Mutating a minibinder against a putative pterin-4-alpha-carbinolamine dehydratase

The starting design is a 94-residue minibinder that lays its first strand alongside a target strand and rests its third helix against a target helix. The target is a putative pterin-4-alpha-carbinolamine dehydratase from Sulfolobus acidocaldarius. Every structure here, and every gain, loss or tie, is computed rather than measured.

Target sequence: MKLDENEIKRRLGEIEGWSYENNKLKKTFKFKNFYESVEFVRKIQPIADEMDHHPDLCVYYNRVVLELSTHSEGGVTEKDFELAKKINKIQ

Starting design: SELERRVEELSRQVLEAMRRAGSLEPIPEEVRRLFERLAEAFRRAGPKMWGAFDEFLREAAEISPDDKEYEPHFSARREGDELVVGLEQERKER

Structure prediction before any mutation:
Amino acid sequence: MKLDENEIKRRLGEIEGWSYENNKLKKTFKFKNFYESVEFVRKIQPIADEMDHHPDLCVYYNRVVLELSTHSEGGVTEKDFELAKKINKIQ
Amino acid sequence: SELERRVEELSRQVLEAMRRAGSLEPIPEEVRRLFERLAEAFRRAGPKMWGAFDEFLREAAEISPDDKEYEPHFSARREGDELVVGLEQERKER
């Protein structure tokens, strides 16, 4: 279930804007203000709930930093890639 | 559960203190002290309380207008069986 590092790096092209850092997928999304940053987090919640898989997040005034991993597997899995793809589709 | 009820009550208290203050620029001392208690409750309640934290953020955002002097941020991360939340603020240099 846990993906090896070479496969992760090859597959980063499937998820625009995400990087592989510290055994996690990471992306920063930028926004105009705090309200829009929080609204983005609100849109993530139903997706994460449906998958039963939630990102680590930090909500700044004008950006949200997300990090994805599967703690029970000790690394990045297919679930993390699927979550990243769904998050990228949020308008 | 008792922890879930405590998270809900402390969330309400923090939000009420924020409403009384009218702004998080800067974060009032009462809000900081109550948030520390809320953060401990979240930590103990664990990752199952992600939804409660999201609801707290939504309500907090409605109280906190766009501020330009400060850069407040909320965080949430899983550390084992704990949900670690934070509230920080840095004064922006002009």

Binder Phe74 and Ala76 pair through backbone hydrogen bonds with target Val59 and Leu57, while binder Glu71 forms a salt bridge with target Arg63. Along the binder helix, Trp50 lies against target His54, Pro55 and Leu57, Asp54 against target Gln45, Arg58 against target Arg42, and Ala61 against target Val38. Each round mutates the template, meaning the best binder so far, and is compared with it.

Problem 1. What does the loop mutation Asp66Glu do?

Solution. Predicted affinity is about the same, so the template stays. Asp66 grazes target Asn33 and Tyr61; Glu66 hydrogen-bonds to that tyrosine through its backbone, with no evident benefit.

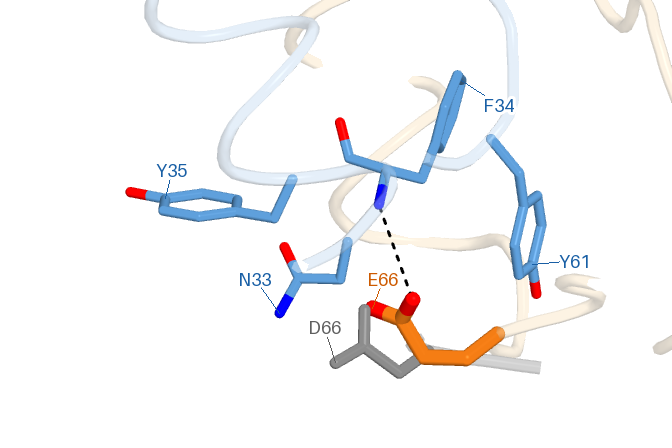
Asp66Glu, old side chain gray and new orange, with target Asn33, Phe34, Tyr35 and Tyr61 in blue. The close-ups each come from a single predicted structure, whose polar contacts are dashed; a bond that most other predictions lack is treated as absent in the text.

Problem 2. How does Gln89Ala, in the second strand, fare?

Solution. It ties in the prediction and is not kept. Neither side chain has a lasting contact with the target.

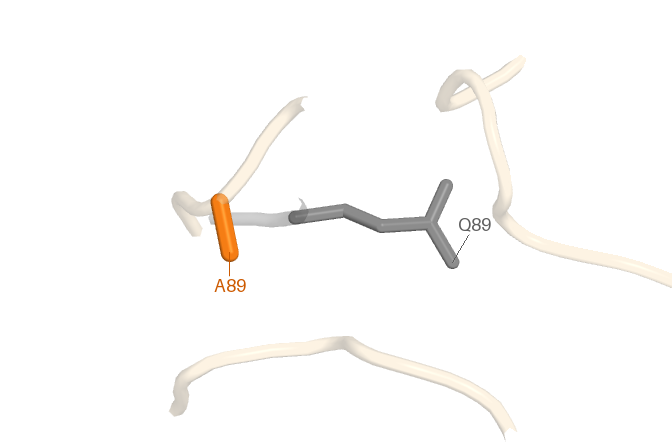
Gln89Ala, with no target residue near enough to draw.

Problem 3. What follows from Leu57Phe in the third helix?

Solution. The variant is predicted to bind worse and is dropped. Binder Leu57 lightly touches target Val38, Val41 and Val59; with phenylalanine, the binder cannot be placed reliably. The ring may be too bulky for this space.

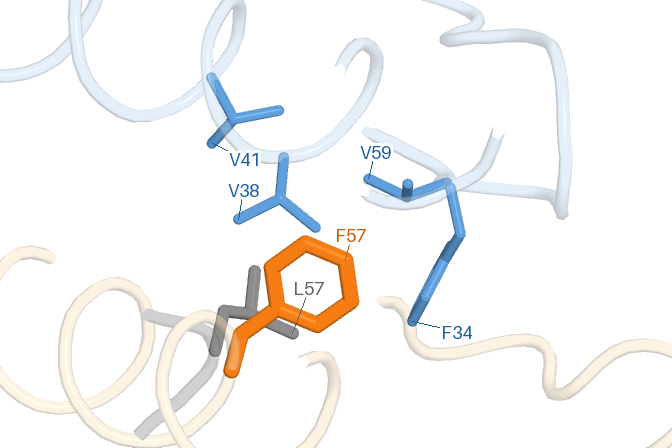
Leu57Phe with target Phe34, Val38, Val41 and Val59.

Problem 4. What does His73Val do in the first strand?

Solution. Computed binding goes up, and this becomes the template. His73 rests on target Tyr60, whereas Val73 meets target Cys58 as well. Valine's branched, nonpolar side chain favors strands, which may help. Elsewhere, binder Arg78 trades a backbone hydrogen bond to target Asp56 for a salt bridge with target Asp52.

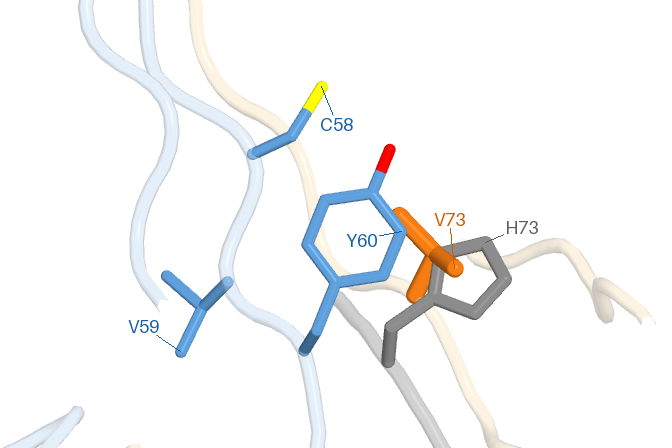
His73Val with target Cys58, Val59 and Tyr60.

Problem 5. How does the neighboring Phe74Asn compare?

Solution. It comes out far behind in the prediction and is discarded. Phe74 lies against target Phe34 and pairs with target Val59; the variant has no dependable bound arrangement. Asparagine could make the same backbone bond, so losing the aromatic packing is a likely cause.

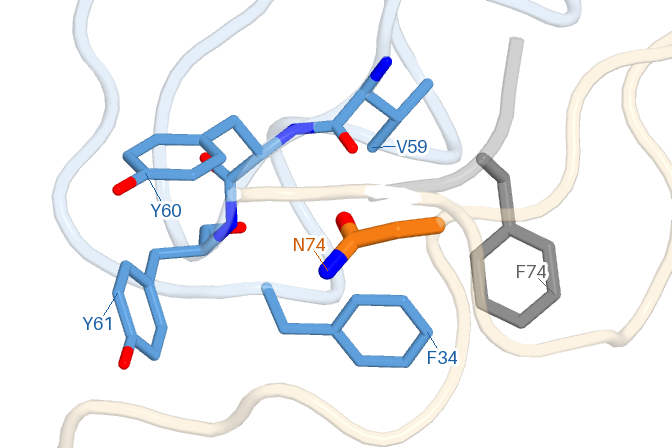
Phe74Asn with target Phe34, Val59, Tyr60 and Tyr61.

Problem 6. What happens when the loop takes Asp66Glu and Asp67Pro together?

Solution. Predicted affinity is far higher, and both enter the template. Neither aspartate holds a steady target contact, but Glu66 and Pro67 both settle against target Tyr61, and binder Glu90 gains a hydrogen bond to target Tyr60. Proline may stiffen the loop while offering the tyrosine a nonpolar face. Since Asp66Glu alone is neutral in round 1, the gain probably needs proline, alone or in partnership.

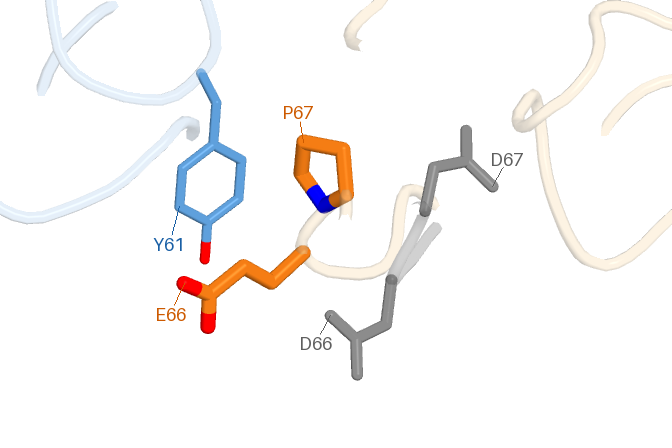
Asp66Glu and Asp67Pro with target Tyr61.

Problem 7. What is the effect of Ser75Val in the first strand?

Solution. Computed binding holds level, and serine stays. Either residue contacts target Cys58, while target Leu57 exchanges packing with binder Ala76 for packing with binder Trp50.

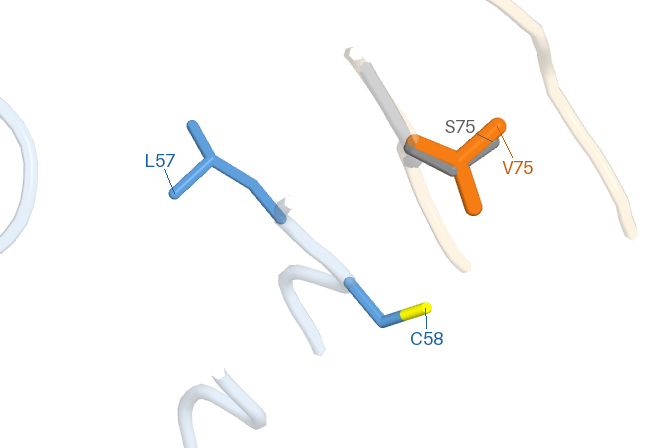
Ser75Val with target Leu57 and Cys58.

Problem 8. How do Trp50Leu and Gly51Leu fare in the third helix?

Solution. The pair underperforms in silico and is dropped. Leu50 keeps tryptophan's contacts with target Gln45 and His54, while Leu51 loses glycine's faint touch on target Gln45. Leucine may cover less surface than tryptophan, but the contacts explain little, and neither mutation is tested alone.

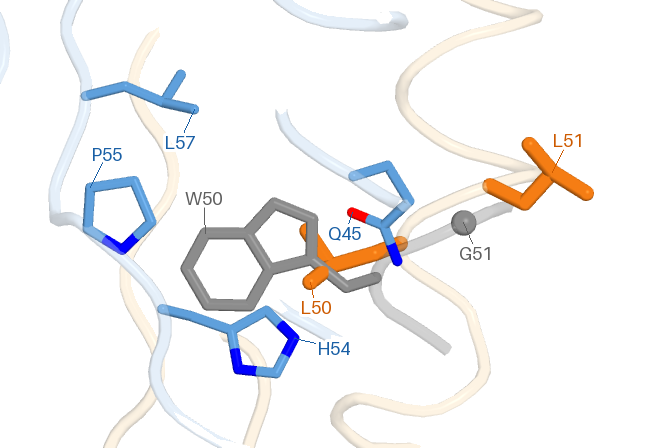
Trp50Leu and Gly51Leu with target Gln45, His54, Pro55 and Leu57.

Problem 9. What does Ala76Phe do in the first strand?

Solution. Computed binding goes down, so alanine stays. Phe76 retains the packing and backbone bond with target Leu57 and also reaches target Val41, while binder Trp50 gains contact with target Leu57. Added contacts do not explain the decline; crowding is one possibility.

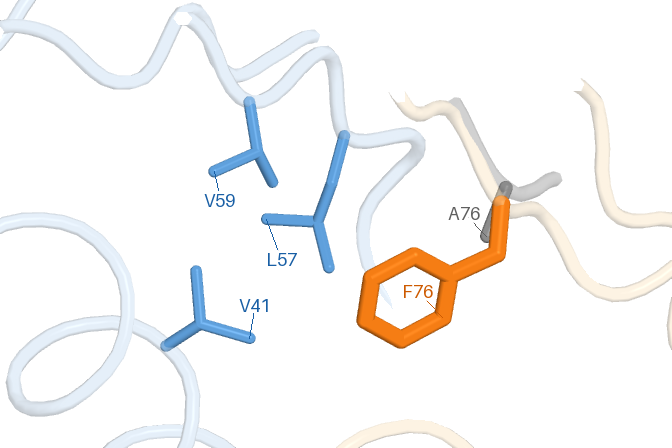
Ala76Phe with target Val41, Leu57 and Val59.

Problem 10. What comes of combining Glu66Gln with Phe74Asn?

Solution. The variant is predicted to bind far worse and is set aside. In the template, Glu66 meets target Tyr61 and Phe74 meets target Phe34 and Val59; after mutation, the binder's placement is uncertain. Phe74Asn behaves similarly alone, so it probably suffices to explain the loss.

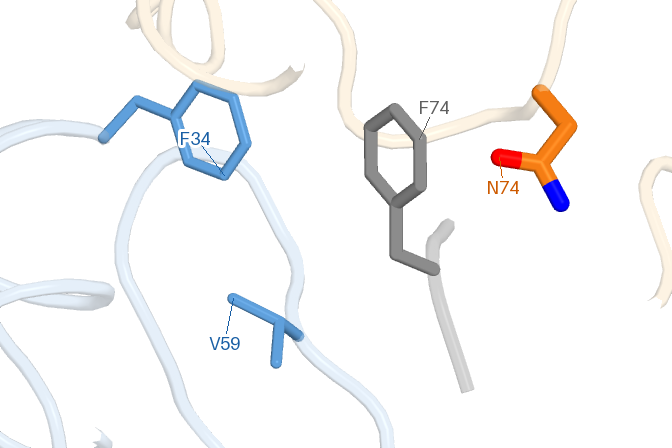
Phe74Asn, with the variant laid onto the earlier design's pose, beside target Phe34 and Val59.

Problem 11. How do Ala60Gly in the third helix and Glu71Asp in the first strand compare?

Solution. Predicted affinity is lower, and neither is kept. Binder position 60 only brushes target Phe34 either way. Asp71 preserves the contact with target Tyr60 and the salt bridge with target Arg63, adding a hydrogen bond to the backbone of target Tyr61. These contacts leave the loss unexplained. Glycine might loosen the helix, or the shorter acid might strain the fit.

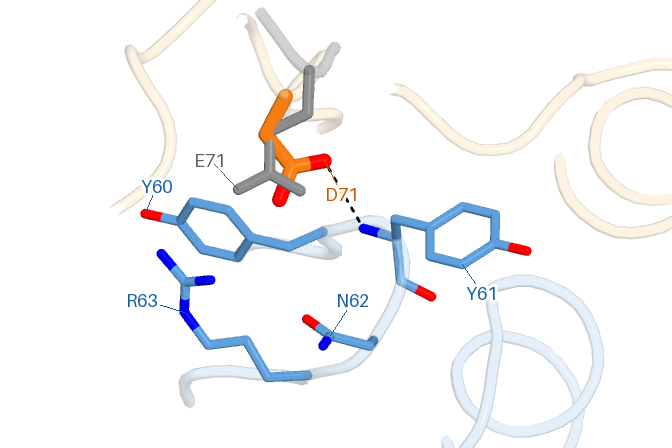
Glu71Asp with target Tyr60, Tyr61, Asn62 and Arg63.

Problem 12. What does Arg58Val do in the third helix?

Solution. The prediction is essentially unchanged, and arginine remains. Arg58 lies against the similarly charged target Arg42; Val58 meets target Val38 instead, and binder Trp50 picks up target Leu57. Any relief from repulsion may be offset by lost packing.

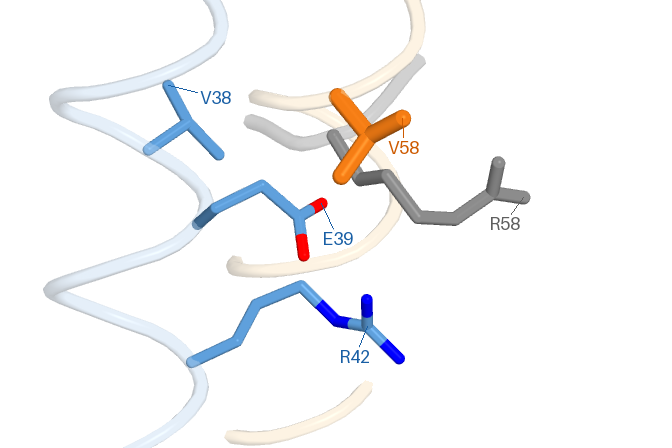
Arg58Val with target Val38, Glu39 and Arg42.

Problem 13. What about Glu93Asp, near the binder's C-terminus?

Solution. It performs about equally in silico and is not adopted. Neither acid engages the target consistently in this comparison.

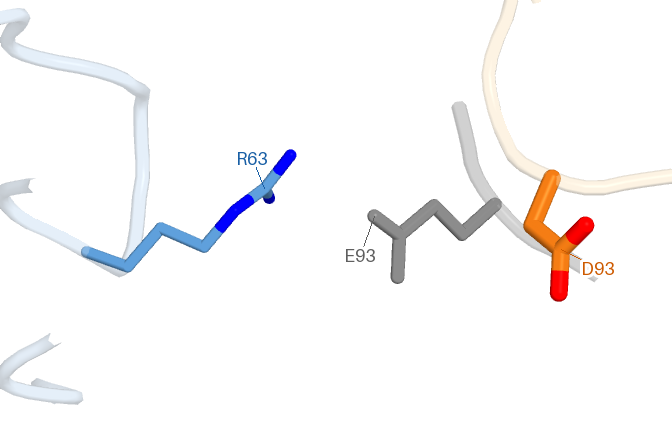
Glu93Asp with target Arg63.

Problem 14. What happens with Trp50Lys and Ala61Trp in the third helix?

Solution. Computed binding goes down sharply, and the template stands. Trp50 rests on target Gln45 and His54, whereas Lys50 only skims target Val41, Gln45 and Leu57. Trp61 keeps alanine's contact with target Phe34 and adds target Tyr35. Hydrogen bonds appear to target Tyr61 and Asp56, but binder Val73 leaves target Cys58. A charge replacing the broad ring at 50, excess bulk at 61, or both could be responsible.

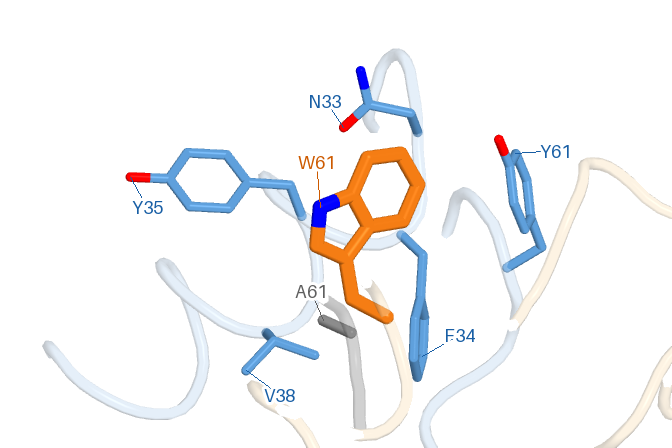
Ala61Trp with target Phe34, Tyr35, Val38 and Tyr61.

Problem 15. How does Arg58Lys fare together with Pro67Leu?

Solution. The pair comes out far behind in the prediction and is rejected. Lys58 still meets target Arg42, and Leu67 still meets target Tyr61. Binder Glu71 gains contact with that tyrosine, but binder Glu66 loses it, Ser64 leaves target Phe34, and Glu90 loses its bond to target Tyr60. This suggests a loop that shifts without proline, though lysine may contribute.

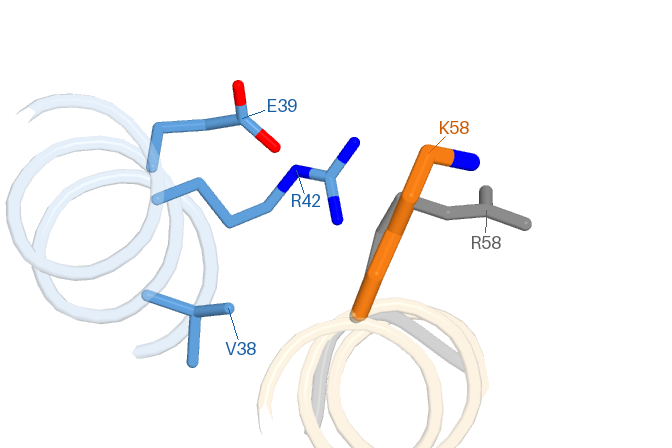
Arg58Lys with target Val38, Glu39 and Arg42.

Problem 16. What does Asp54Val do in the third helix?

Solution. It outperforms the template in silico and replaces it. Asp54 contacts target Arg42; Val54 also reaches target Val41. Binder Trp50 gains packing against target Ile44 and Pro55, plus a hydrogen bond to that proline's backbone. A closer nonpolar fit seems to outweigh what is lost: the binder's Glu55 salt bridge with target Arg42, its Val73 contact with target Cys58, and its Glu90 bond to target Tyr60.

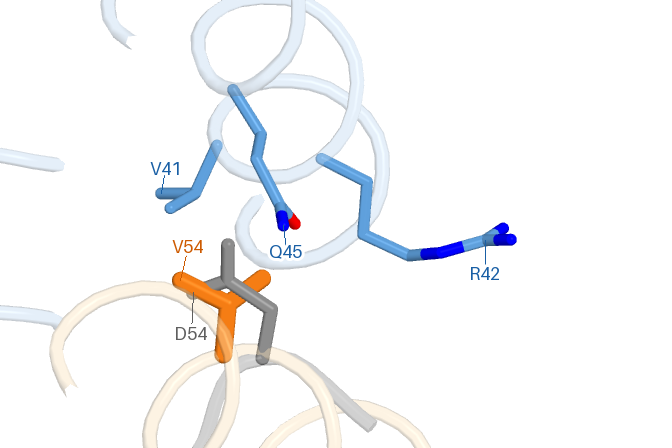
Asp54Val with target Val41, Arg42 and Gln45.

The best design overall carries Asp54Val, Asp66Glu, Asp67Pro and His73Val. It is predicted to bind far better than the start, and its interface is modelled with confidence.

Final design: SELERRVEELSRQVLEAMRRAGSLEPIPEEVRRLFERLAEAFRRAGPKMWGAFVEFLREAAEISPEPKEYEPVFSARREGDELVVGLEQERKER

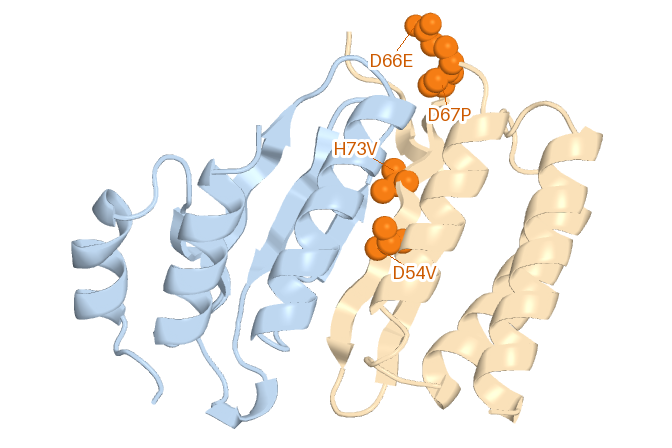
The whole final complex, target pale blue and binder pale orange, with side chains that differ from the start as orange spheres.

For this target, the predictions favor a binder strand paired with target Leu57 and Val59, carrying valine at 73, an aromatic ring at 74 against target Phe34, and a small residue at 76, with Glu71 facing target Arg63. In the binder helix, they favor nonpolar Val54 against target Val41 and the broad Trp50 beside target Ile44 and Pro55. In the loop, they favor Pro67 with Glu66 against target Tyr61.

They argue against asparagine at binder position 74 and phenylalanine at 57 or 76. Replacing binder Trp50 or Pro67 also looks costly, as does combining Ala60Gly with Glu71Asp, although that evidence comes only from paired mutations.